A binder for this site on phospholipase A2 from Lentzea faces a mixed chemical problem. Hydrophobic side chains lie among acidic and basic ones on the target's helices and loops, and any charge that gets covered has to be compensated for the water it loses.

Target sequence: MSTKSLRSAFVGAAASIALIFTGTPAHAVDIVAVTDDYLYSKTISQFTTTRAQQPYAGQLDWSSDGCSYSPDNPFGFKFLPTCHRHDFGYRNYKRQGRWNETNRLRIDNNFKSDMYKQCGSNWTCKRTADLYYAAVREFGGSASSTATSIQNAGLK

Starting binder, a 70-residue helical miniprotein: NKEMLNALRIIGRVVDEYAKSDDNEELRENLEVVKMFEKEVYKTYGTGDPEADRKLREFKEKLERKMAEN

Predicted complex (target, then binder):
């Protein structure tokens, strides 16, 4: 007198179907939050390191025309990374449908802050940054790049 | 010359920001900056344009007036 207990053959199939139809992405990326982290939360040095890796390249525009300073510009300090980040802000905000004058002002103010930090105590460097900020304020709404804004302002 | 007028407009923006200072030592340094910009305008575009001369004078006077008010 012994009863055999057998477990049903319900193993596996229901779990597979549930995973397929629930469809929850395991690693969905909030690209807006990533963009703003890279633009506003990283130091310019951290941004430069991140930019070298070009993460999320299918979703983020990493292209830049740099600063358009001439070889004769004695104030061509370490602004290139700041121009890279300024282009990153403009281009990804346009791509994400967030391009407006309020957001442009915020990106431009971050650009000024980035340049000032690159200058440290160098007075002449900071005066060049003042001109670059004024250029993007005047021309950045219609220019294709940071470099074009600087060129349009007659700056070297 | 369109490039010169753009440069003067940009310098005018910078002067407007400089004129907000309540610190006369800062304003004196800013005046020296505007004189530096003036030299670069004349070096790049030449001298003898009455409109450029007038605008550059006005920029310097704006800072001088702010210093007098402080």

All structures and binding effects here were computed, not measured. Each design was made from the best one so far, the incumbent, and its mutations were kept only where I say so.

Once I10A and V14F were in the sequence, predicted affinity was far lower. The binder's Ile10, on helix 1, had rested against target Leu131, Ala134, Glu138, Phe139 and Ala153, and its Val14 against target Asp130 and Leu131. The double mutant could not be placed reliably, and this design alone could not apportion the blame.

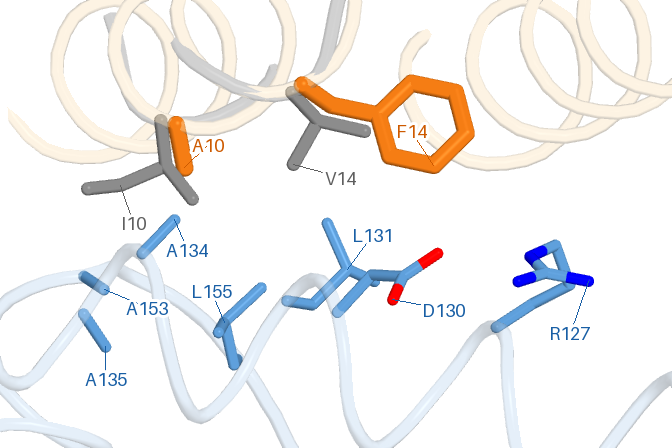
I10A and V14F overlaid on the earlier pose near target Asp130, Leu131 and Ala134, with old side chains gray, new ones orange and target residues blue. Each close-up shows one of several predicted models, with close polar atoms joined by dashes; the discussion ignores those that don't recur across predictions.

K2E, compared with the incumbent, produced about equivalent predicted binding. Neither lysine nor glutamate at this helix 1 position kept a steady hold on the target, which probably explains why reversing the charge mattered so little.

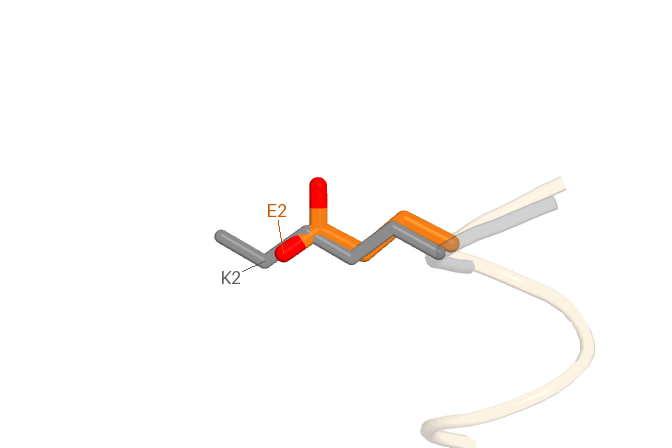
K2E, with no target residue near enough to be drawn.

Where I10A was made alone, computed affinity fell sharply, and no dependable binding mode remained. Shortening this side chain was therefore damaging enough without V14F. Alanine presumably could not fill the space between target Leu131 and Ala153 as isoleucine had.

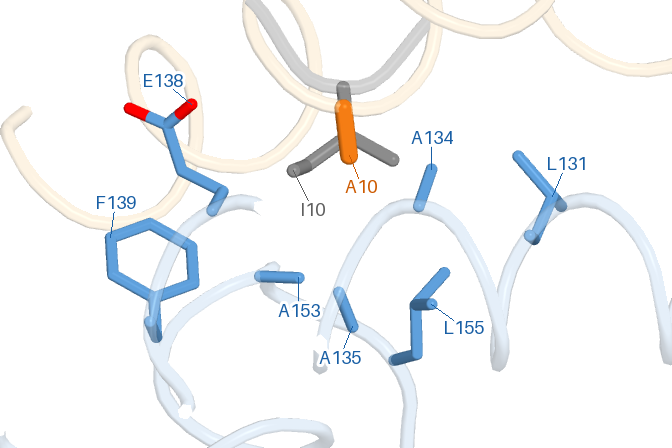
I10A among target Leu131, Ala134, Phe139 and Ala153.

According to the prediction, V33E made the binder worse at holding the target. Val33, on binder helix 2, had lain against target Trp123 and Arg127. Glutamate might seem a natural partner for that arginine, but the variant's placement was uncertain, suggesting that this spot called for nonpolar contact.

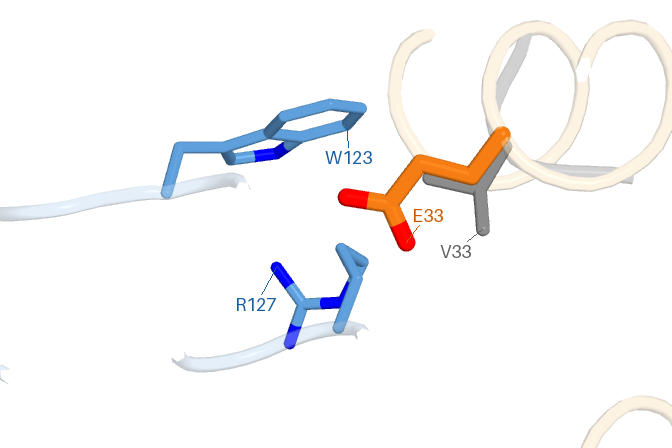
V33E superimposed on the earlier pose beside target Trp123 and Arg127.

Incorporating I10W and R13H was predicted to reduce affinity greatly, and left no trustworthy pose. Tryptophan may have been too bulky for the space isoleucine occupied, while the shorter, mostly neutral histidine would hardly replace binder Arg13's salt bridge to target Glu138. Either could have been responsible.

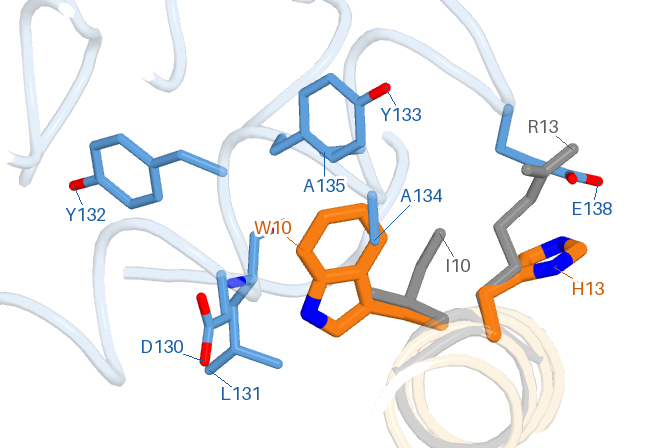
I10W and R13H near target Leu131, Ala134 and Glu138.

According to the structural model, E3L with V14A increased binding to the target. On helix 1, Leu3 met target Asn152, whereas Glu3 had had no steady partner. Ala14 gave up valine's contact with target Asp130 and only grazed Leu131. Elsewhere, binder Ala7 gained contact with target Gly154 and binder Tyr18 with Arg127, while contacts from binder Ile10 to Phe139 and binder Arg13 to Ala134 disappeared. The binder's Arg13 also no longer sat near the like-charged target Arg137. The helix may have resettled, though neither mutation can be credited alone. Both went into the new incumbent.

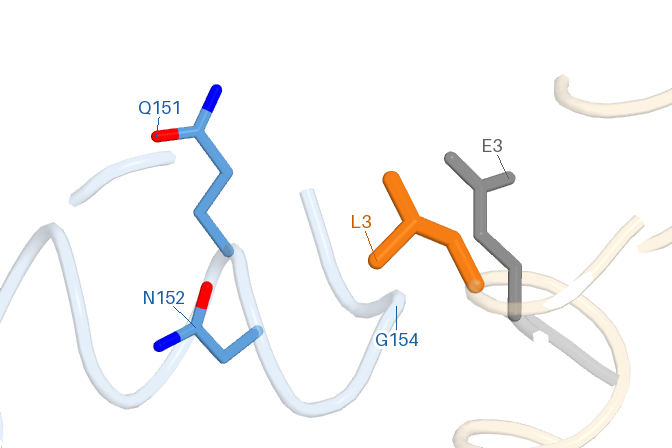
E3L beside target Gln151, Asn152 and Gly154.

With N30I in the sequence, expected affinity was far lower. Asn30, on binder helix 2, had touched target Trp123 and hydrogen-bonded to it. An isoleucine side chain cannot make that bond, and its branched shape may also have fitted poorly. No reliable pose emerged.

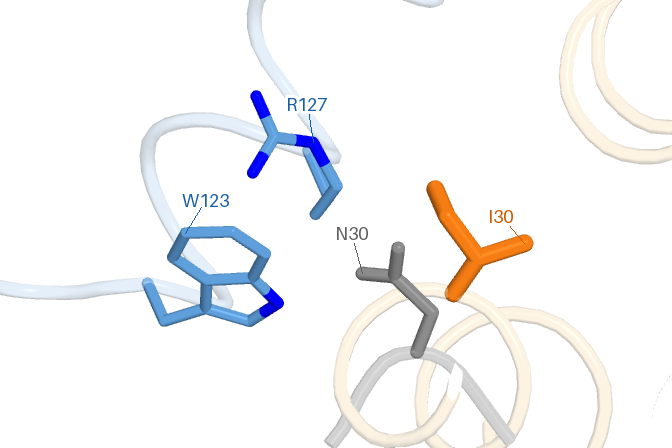
N30I laid over the earlier pose, with target Trp123 and Arg127.

Set against the incumbent, I11S produced much looser predicted binding. Binder Ile11 had leaned on target Leu131, and the serine variant found no convincing placement. So small a side chain may have left a gap or weakened helix 1.

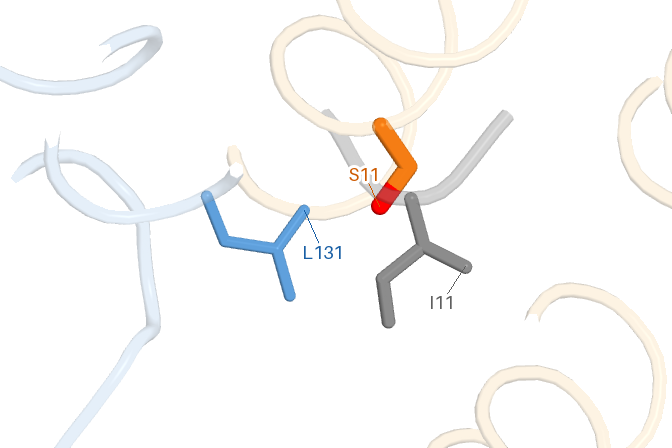
I11S next to target Leu131.

Where R9K and I11A were made together, modelled affinity dropped steeply, and the pose became uncertain. Binder Arg9 had formed a salt bridge with target Glu138, and lysine kept the charge but altered its reach. Shrinking position 11 again could explain the loss, so this said little about lysine itself.

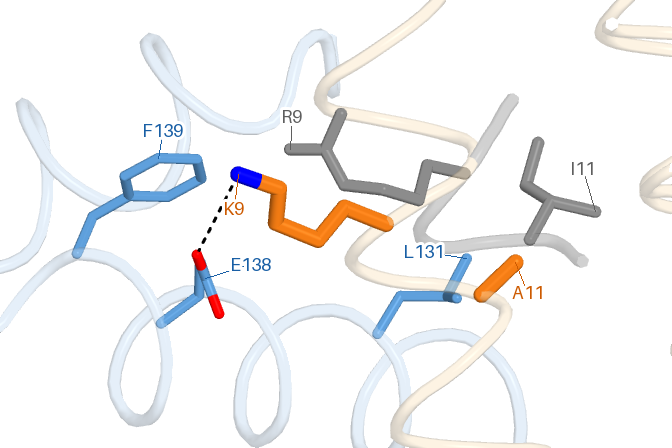
R9K and I11A with target Leu131, Glu138 and Phe139.

The prediction was that M36V with F37L made the binder far worse at holding the target. On helix 2, Val36 lost methionine's contact with target Thr124, while Leu37 kept target Leu131 but no longer reached Arg127. Helix 1 picked up some contacts, which apparently could not compensate for two smaller side chains on helix 2.

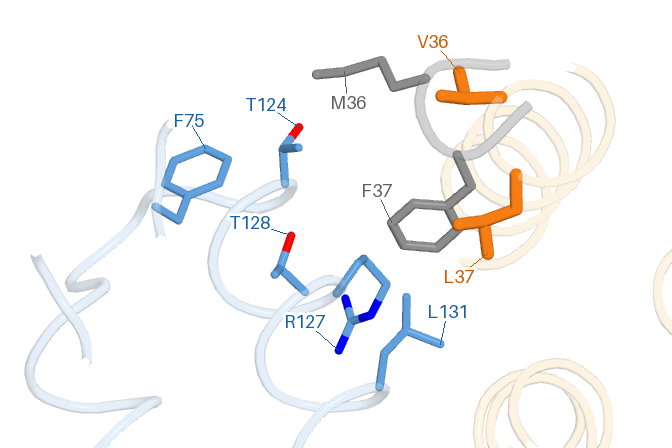
M36V and F37L near target Thr124, Arg127 and Leu131.

Incorporating V33F was predicted to boost affinity greatly. Valine had reached only target Arg127 in the incumbent, but phenylalanine spread across Thr124, Arg127, Thr128 and Leu131. The ring probably filled unused space along that target helix. Binder Phe37 traded target Arg127 for Leu155, and binder Ile10 lost target Ala134. This design became the incumbent.

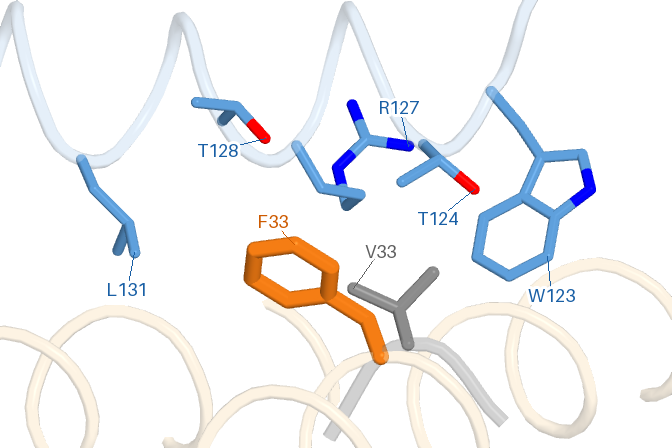
V33F against target Thr124, Arg127, Thr128 and Leu131.

In the structural model, N30W greatly decreased binding. Binder Asn30 by now only brushed target Arg127, whereas tryptophan lay across Arg127, Asp130 and Leu131. Although binder Ile10 also gained contacts, the binder's Tyr18, Phe33 and Met36 lost their packing against target Arg127, Thr128 and Thr124, respectively. The large ring seems to have made room at its neighbors' expense.

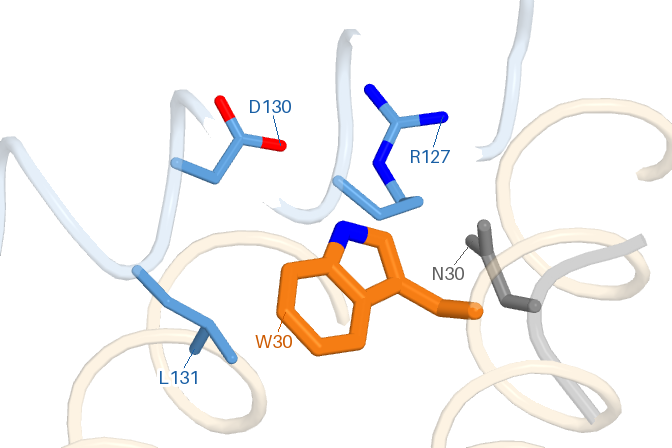
N30W with target Arg127, Asp130 and Leu131.

Once M36Y and K43A were in place, predicted affinity was lower. Tyr36 left methionine's position against target Thr124 and merely skimmed target Asp72, Asn73 and Pro74. Further along helix 2, Ala43 lost lysine's salt bridge to Asp72. Both losses were plausible causes.

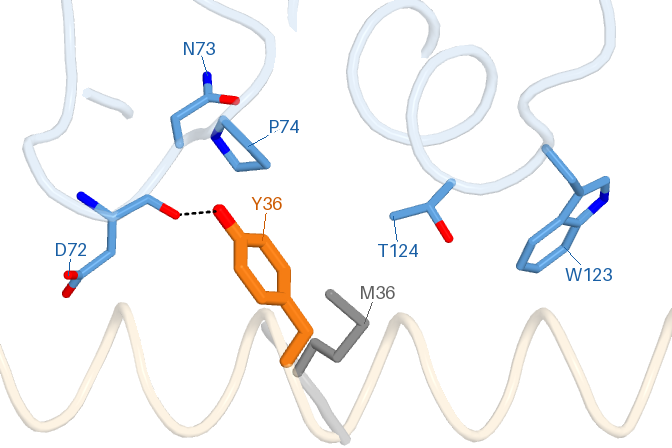
M36Y near target Asp72, Asn73, Pro74 and Thr124.

E40L, compared with the incumbent, gave far looser computed binding. Glu40, on binder helix 2, had paired with target Lys156, and leucine settled against target Phe75 instead. The nonpolar contact was apparently a poor exchange for the salt bridge.

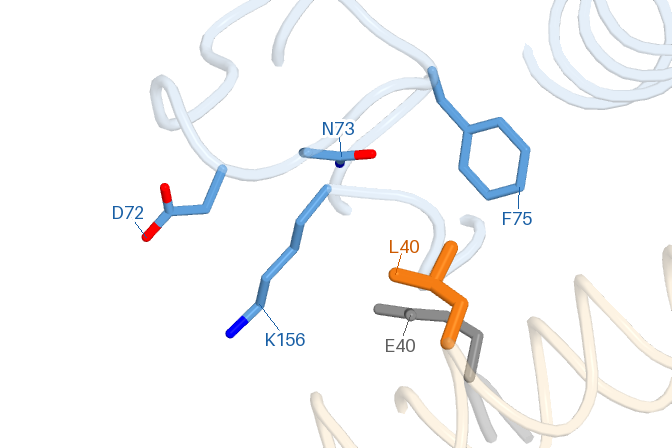
E40L with target Phe75 and Lys156.

Where I11Q and E17K were made on helix 1, predicted affinity climbed. Gln11 only grazed target Leu131, as Ile11 had by this stage. Lys17 came near the like-charged target Lys112, whereas Glu17 had made no steady contact. Those local contacts do not explain the gain. Binder Tyr18 did acquire hydrogen bonds to target Arg127 and Asp130, which may have helped, although binder Phe37 lost target Leu155. Both mutations were carried forward.

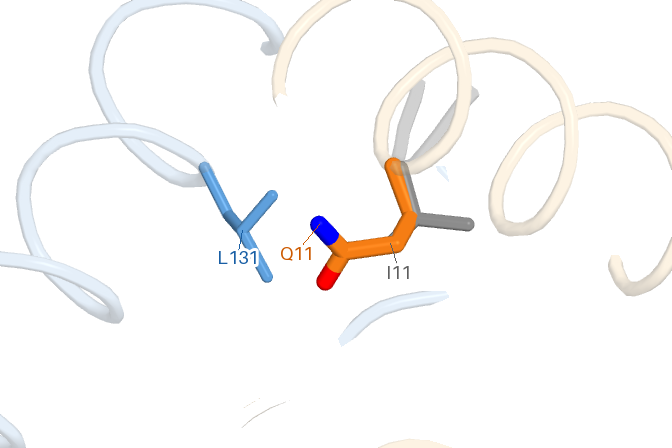
I11Q beside target Leu131.

According to the prediction, N30Y with Y45T left the binder much less able to hold the target. Tyr30 pressed on target Arg127, which asparagine had only skimmed, and Thr45 on helix 2 lost tyrosine's hydrogen bond to the backbone of target Gly154. The binder's Ile10, Tyr18 and Glu40 also lost interactions with target Leu131, Asp130 and Pro74, respectively. Crowding, the missing backbone bond or both could have been at fault.

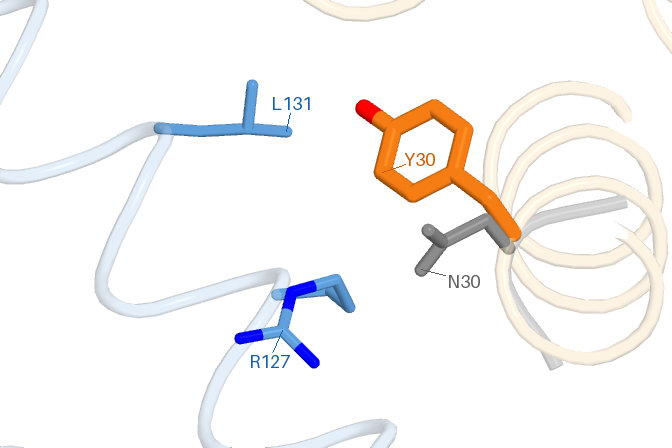
N30Y near target Arg127 and Leu131.

Incorporating R9E and Y45E was expected to reduce affinity severely. Neither glutamate kept a steady contact, so the salt bridge to target Glu138 and the hydrogen bond to target Gly154 were both gone. Binder Ile10 also came off target Leu131. Repulsion between binder Glu9 and target Glu138 may have contributed.

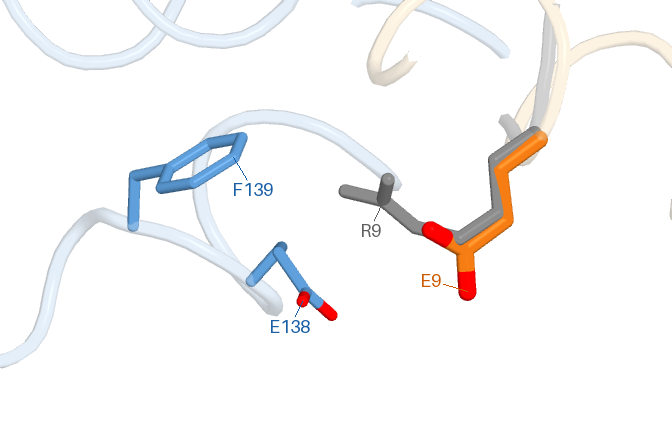
R9E with target Glu138 and Phe139.

According to the structural model, F33I with T44K sharply decreased binding, leaving no credible pose. Binder Phe33 had contacted target Phe75, Thr124, Arg127 and Leu131, a span isoleucine probably could not cover. Binder Thr44 had rested against target Lys156, where another lysine could be repelled. The two effects were not separated.

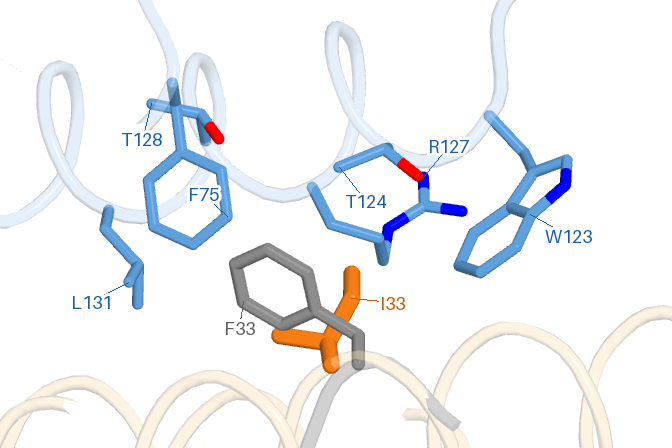
F33I overlaid on the earlier pose among target Phe75, Thr124, Arg127 and Leu131.

The best design overall carried E3L, I11Q, V14A, E17K and V33F. Its predicted binding was far better than that of the start, and its interface was modelled with confidence.

Final sequence: NKLMLNALRIQGRAVDKYAKSDDNEELRENLEFVKMFEKEVYKTYGTGDPEADRKLREFKEKLERKMAEN

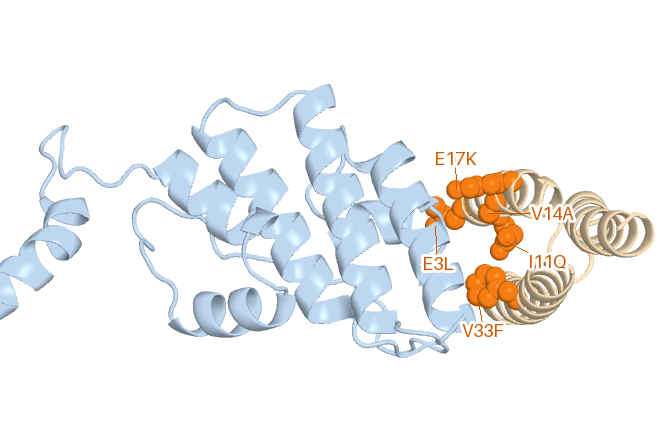
The whole final complex, with the target pale blue, the binder pale orange and side chains that differ from the start as orange spheres.

For this target, the predictions favored a nonpolar center over its Leu131, built from binder Ile10, Phe33 and Phe37, with binder Met36 extending onto target Phe75 and Thr124. The clearest evidence was for isoleucine over alanine at position 10 and an aromatic ring at 33. Around that center they favored matched polar partners: binder Arg9 and Arg13 for target Glu138, binder Tyr18 for target Arg127 and Asp130, and binder Tyr45 for the backbone of target Gly154. Glutamate was preferred to leucine at binder position 40, although in the final model it lay against target Pro74 and Phe75 without its earlier salt bridge. The binder's Leu3 with Ala14, and Gln11 with Lys17, were supported only as pairs.

The predictions argued against very small side chains at binder positions 10 and 11, an acid at 33, and replacing Asn30 with something more hydrophobic or bulky, even when the replacement touched more of the target.